Scientist: The target is a DUF3024 domain-containing protein from Desulfuromonadia, possibly just one domain of it, and the binder is a nanobody.

Target sequence: MRRMSTVMELPELLKKRAEKLLFTFCQQAADDEFRPRHIRYRIEGLHINLYEVRRSAQNPEQHKQLPMAKLRYSPELNQWTLHHQNGEHWQLYLNITPTLELSKLFSAIQQDPLGFFWQE

Starting nanobody: QVQLQESGGGLVQSGGSLRLSCAASRNILDFYRMGWYRQAPGNQRELVASITNRGSTDYVDSVKGRFTISRDIAENTVYLQMNSLNPEDTAVYYCKGVEYVLSKRYDYWGKGTQVTVSS

A model of the two together, with the target as the first chain:
């Protein structure tokens, strides 16, 4: 299958839909009544990378970034896959089927029944 | 719809113990978190303890070491074991469940059970 350019990017409508869901996700994490978390994202090409920002214990003016999840869009299959960190590699999250409906994947991250996305 | 029903409240002397139960109408693992809240007369409802679908627990400082949240997944029930009770623990205790569906948060509340601790 031919790619459209040397730098593949999300179609604009898909990016706008993703950004709305990302905003809600980050806000809900910040508003958690027991464990508020500061979640950030970067959209790079066809990927959405989620990470947690924490203050460094050694230097409170510095922050460290903890990788959390990766969402990959496949233009060929017109669907998203969810990935969790496994060591230094990203591994496909098998507890959910690939889907075009990003809101299902964000809920899977929020529910995290296997403990793969949220670090203690 | 989702129903949460508390039981086990009552009158107890200071220093005594009670165990509250919260029976859910469906699988409690569907909830990201379940918890106990309490409201004394004239006060706002406050969080007491919570347990996640993975079994991770959290407590407010005033009950640490005295209260234990636990669950029985097969019975779809969450418990709050309350030991060393004092009159300041007197309140209506509510069960809460939280889930995320399609990026929306849903909160479900029980009707509450009264706990009264006499001196």

Where is the site?

Colleague: It spans two helical stretches of the target, L21 to Q28 and S103 to Q111, and the loops that follow them, D32 to R35 and D112 onward. Numbering is sequential along each chain, with no antibody scheme. All the structures and binding changes here come from computation, not from experiment.

Scientist: The first round is S103L, in the nanobody's CDR3. What happens?

Colleague: Predicted affinity falls sharply. The serine lies against the target's own S103 and hydrogen-bonds to its backbone, while the serine's backbone bonds to target Q28 and S107. Leucine reaches the hydrophobic target residues L21, F25 and F106, but of those bonds it keeps only the one to Q28. Here the new packing apparently fails to repay the lost polar contacts.

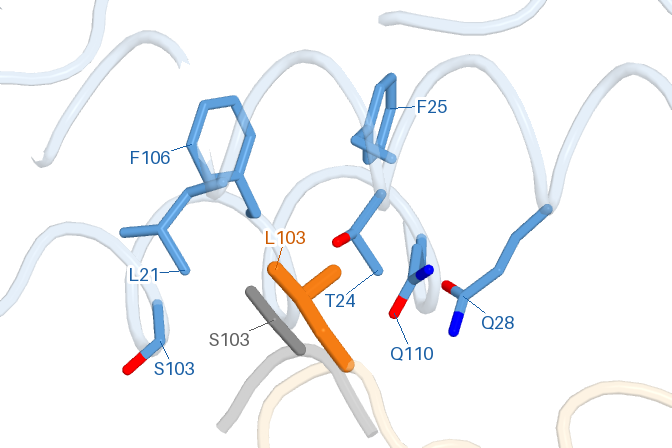
S103L, with the old side chain in gray, the new one in orange and target residues in blue, including L21, F25, Q28 and F106. The close-ups each come from a single predicted structure, whose polar contacts are dashed; only those that persist from model to model count as bonds in the text.

Scientist: What about N53G, in CDR2?

Colleague: It is expected to hurt badly. The asparagine hydrogen-bonds to the backbone of target Q111. Glycine has no side chain to do that, and the complex can no longer be modelled with confidence.

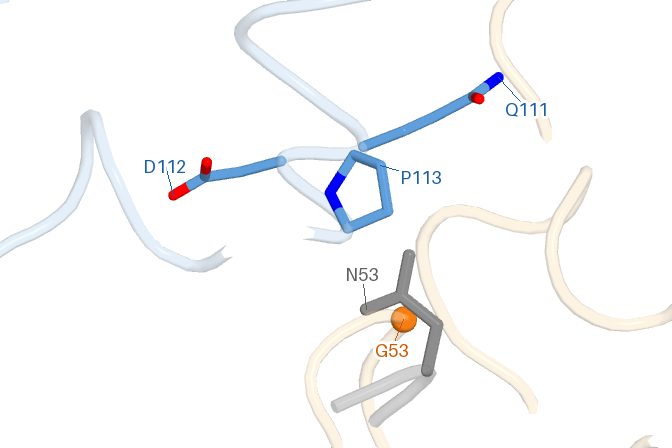
N53G beside target Q111, D112 and P113.

Scientist: And Y32L, in CDR1?

Colleague: That comes out far behind in the prediction. The tyrosine only grazes target D32, Q110 and Q111, yet with leucine no reliable binding arrangement emerges. A purely hydrophobic side chain may be a poor match for such polar neighbors.

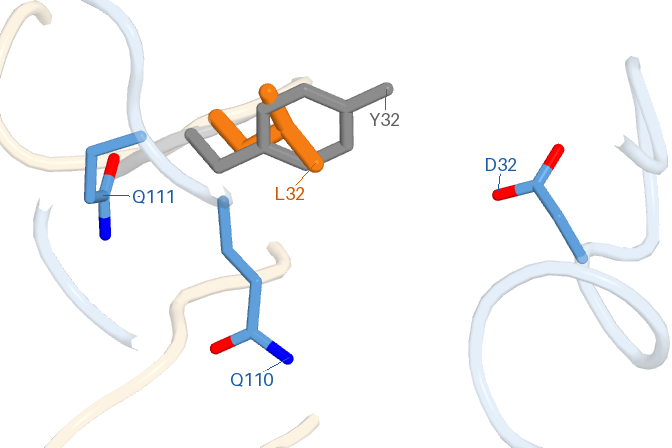
Y32L with target D32, Q110 and Q111.

Scientist: How does Y32T fare?

Colleague: It is expected to be a weaker binder. Threonine brushes target Q110 and Q111 but no longer reaches D32, and the backbone of nanobody Y100 loses its hydrogen bond to Q111. This suggests that position 32 influences how CDR3 sits, and that a short polar side chain is not enough.

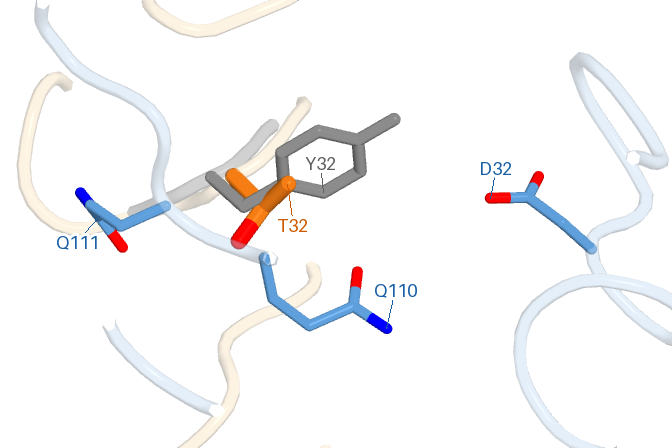
Y32T near target D32, Q110 and Q111.

Scientist: What does Y32R do?

Colleague: Predicted affinity rises. Where tyrosine made only glancing contact, arginine lies against target Q111 and hydrogen-bonds to its backbone. Its long, flexible chain ends in hydrogen-bond donors, which probably suits the exposed carbonyls at the end of a helix. Y32R becomes the working design.

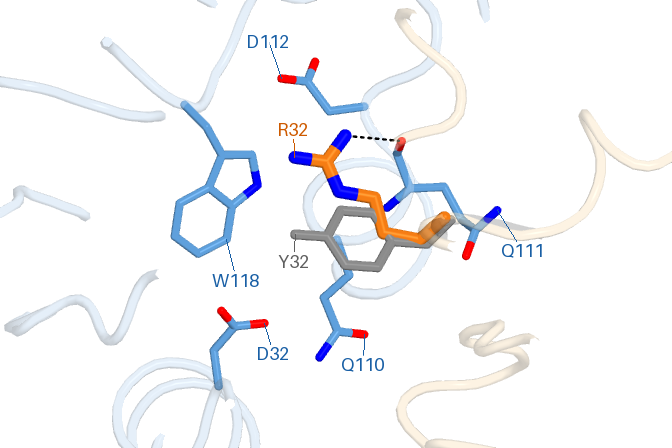
Y32R among target D32, Q110, Q111, D112 and W118.

Scientist: With R32 in place, what does S103L give?

Colleague: A large drop in predicted affinity. Leucine contacts target L21, F25, S103 and F106, and its backbone bonds to Q28 and S107, but the serine's hydrogen bonds to target S103 are gone. Elsewhere, nanobody R32 shifts its bond from the backbone of target Q111 to that of Q110, Y100 loses its bond to Q111, and R54 loses one to the P113 backbone. Fitting the leucine in seems to unsettle the other contacts.

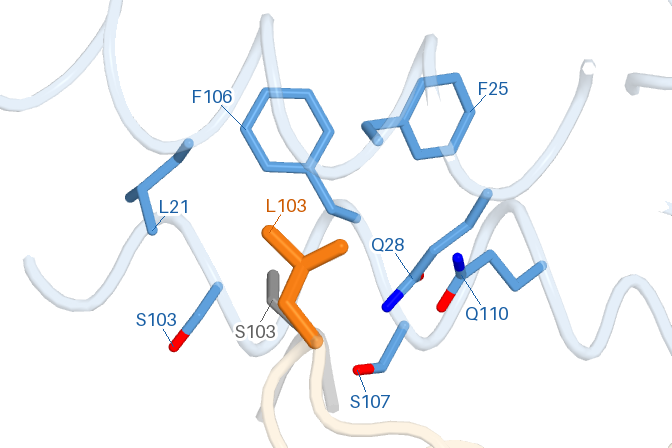
S103L in the R32 design, with target L21, F25, Q28, S103, F106 and S107.

Scientist: What about V101T, in CDR3?

Colleague: It comes out well behind the working design in the prediction. Valine and threonine are similar in shape, and each makes only faint contact with target S107. However, nanobody R32 and R54 lose their hydrogen bonds to the backbones of target Q111 and P113. The effect looks indirect, perhaps through the loop's shape, since the local contact doesn't explain it.

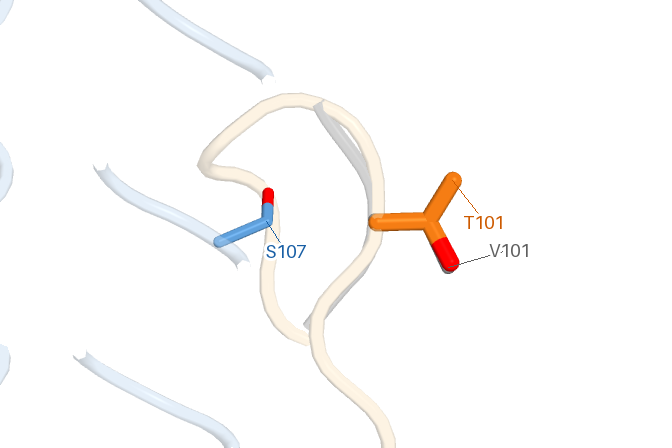
V101T next to target S107.

Scientist: And D58P, in CDR2?

Colleague: That is expected to hurt. The aspartate rests against target F34 and R35 and forms a salt bridge with R35. Proline keeps only the F34 contact. Nanobody R33 gains a salt bridge with target E33, but that apparently does not make up for the lost charge pair.

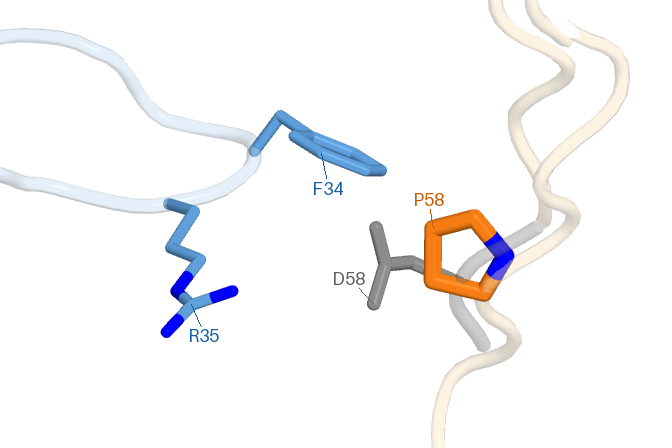
D58P with target F34 and R35.

Scientist: How does L102D do, in CDR3?

Colleague: It is expected to be a stronger binder. Leucine leans on target K104, and its backbone hydrogen-bonds to S107. Aspartate keeps that bond and gives up the K104 packing, while the nanobody's framework Y37 gains packing against target E33. A negative charge may be at home near the lysine, but no salt bridge appears, so the contacts leave the gain largely unexplained. The working design is now Y32R/L102D.

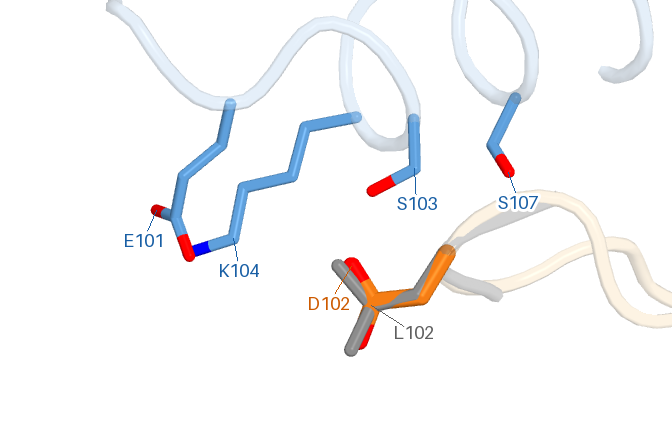
L102D near target E101, S103, K104 and S107.

Scientist: What comes of D107N, also in CDR3?

Colleague: Predicted affinity falls steeply. Neither side chain makes a lasting contact with the target. Still, nanobody R105 loses its salt bridge with target E33 and picks up packing on Q28, and R54 loses its bond to the target P113 backbone. The aspartate's charge may help organize CDR3 so that R105 points toward E33.

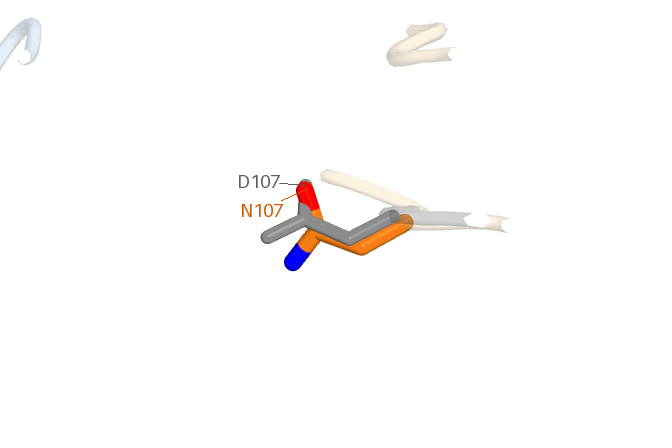
D107N, with no target residue close enough to be drawn.

Scientist: And N53Q?

Colleague: It is expected to be a much weaker binder. Glutamine offers the same amide that asparagine presents to the target Q111 backbone, one carbon farther out, yet the prediction finds no dependable placement for the nanobody. Taken with the glycine result, this suggests the position needs both the polar group and the right reach.

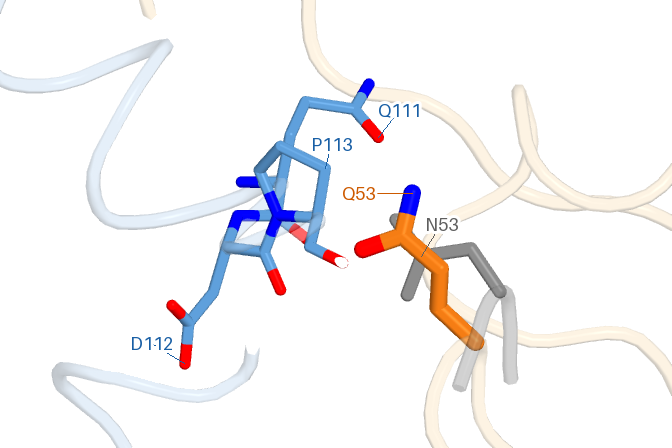
N53Q beside target Q111, D112 and P113.

Scientist: What about S103R?

Colleague: It is expected to hurt greatly. Serine sits snugly by target S103 and S107, hydrogen-bonded to both, whereas the arginine variant yields no trustworthy complex. A long, charged side chain is probably hard to accommodate beside the target's hydrophobic L21 and F106.

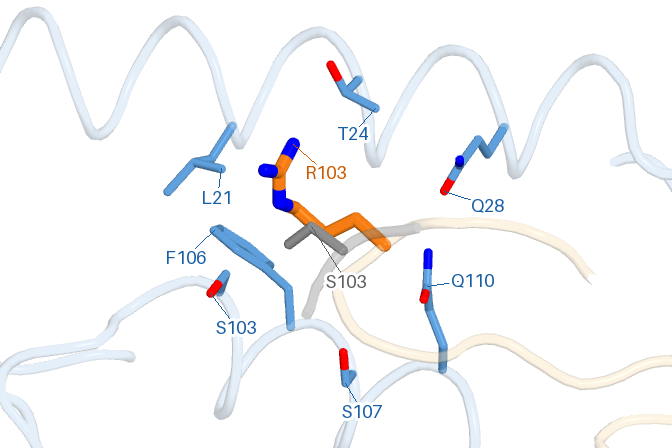
S103R with target L21, T24, Q28, S103, F106 and S107.

Scientist: How does D102G turn out?

Colleague: Far behind in the prediction. The aspartate bonds to target S107 through its backbone, which glycine could do in principle, but the docking becomes uncertain. Leucine and aspartate both supported that bond, so glycine's extra flexibility may be what loosens the loop.

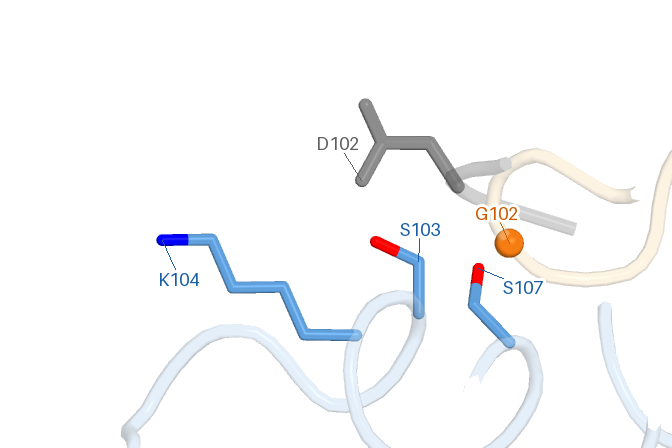
D102G near target S103, K104 and S107.

Scientist: And R32S?

Colleague: Predicted affinity falls a long way. In the working design the arginine packs against target Q111, though its earlier hydrogen bond no longer shows. With serine, the interface cannot be placed reliably. As with threonine, the side chain is probably too short to fill the space.

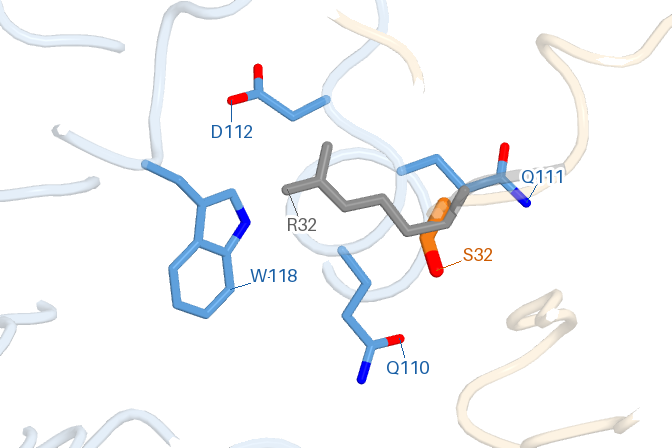
R32S with target Q110, Q111, D112 and W118.

Scientist: What does D58N do?

Colleague: It is expected to weaken binding considerably. Asparagine stays on target F34 but loses both the packing and the salt bridge with R35. Nanobody R33 gains a salt bridge with target E33, and T52 meets F34. Meanwhile nanobody Y37 and L47 lose their packing on E33 and F34, and R54 loses its bond to target P113. Asparagine is nearly the size of aspartate, so this result, like the proline one, points to the negative charge.

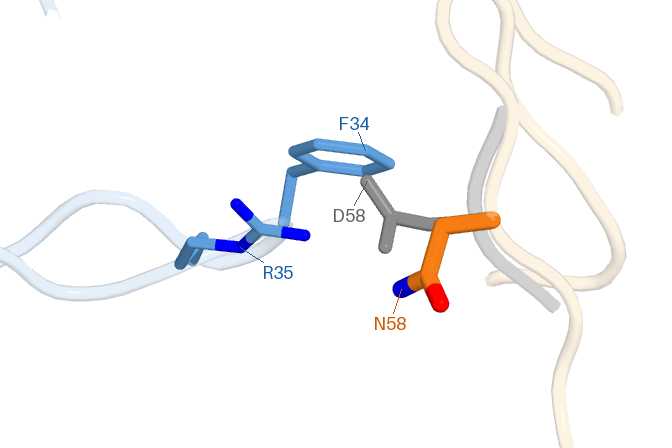
D58N with target F34 and R35.

Scientist: What does S103L give on the Y32R/L102D design?

Colleague: It comes out ahead in the prediction and is carried forward. Leucine gives up the serine's hydrogen bonds to target S103, but it nestles among L21, T24, F25, S103 and F106, with its backbone bonded to Q28 and S107. The T24 contact was absent in the earlier leucine rounds, and the bonds elsewhere hold. L102D is the only sequence difference from the previous attempt, so the neighboring aspartate probably lets the loop seat the leucine without disturbing the rest.

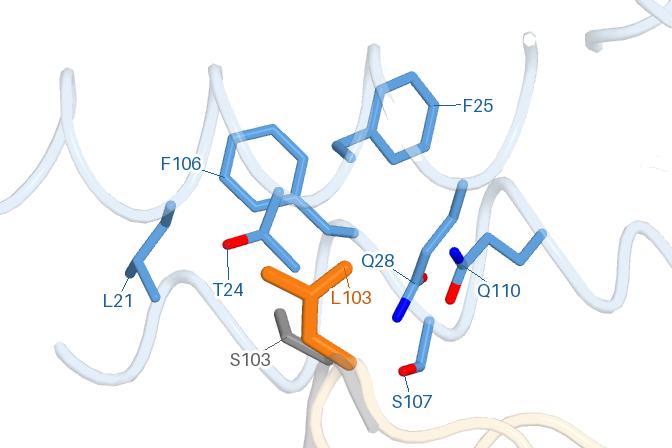
S103L in the R32/D102 design, with target L21, T24, F25, Q28, F106 and S107.

Scientist: Which design is best overall?

Colleague: Y32R/L102D/S103L. It is expected to be a much stronger binder than the starting nanobody, and its interface is modelled with confidence.

Final sequence: QVQLQESGGGLVQSGGSLRLSCAASRNILDFRRMGWYRQAPGNQRELVASITNRGSTDYVDSVKGRFTISRDIAENTVYLQMNSLNPEDTAVYYCKGVEYVDLKRYDYWGKGTQVTVSS

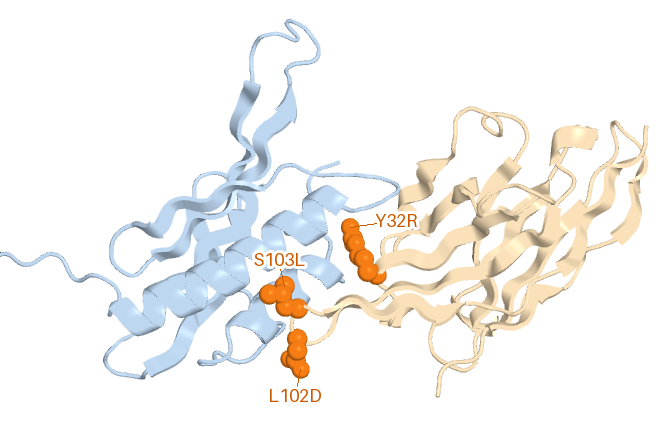
The whole final complex, with the target in pale blue, the nanobody in pale orange and the side chains that differ from the start as orange spheres.

Scientist: So what does this target want from a binder?

Colleague: Around target Q111, the predictions favor polar partners with the right reach. That means asparagine at nanobody position 53 and a long arginine at 32, alongside backbone hydrogen bonds from nanobody D30 and Y100.

At the target's E33 to R35 loop, they favor complementary charges around an aromatic contact. Nanobody D58 pairs with target R35, supported by a hydrogen bond from S56. Nanobody K96 and R105 pair with target E33, which also bonds to Y37, while nanobody R33, L47 and S50 surround target F34. Apart from D58, these positions were not mutated, so their roles rest on the modelled contacts.

At the target's L21, F25 and F106 patch, they favor leucine at nanobody 103, but only with aspartate at 102 among the designs tried. They also favor keeping nanobody V101 and D107, which seem to support the interface indirectly.

They disfavor glycine at nanobody 53 or 102, glutamine at 53, short or purely hydrophobic side chains at 32, threonine at 101, arginine at 103, and removing the negative charge at 58 or 107.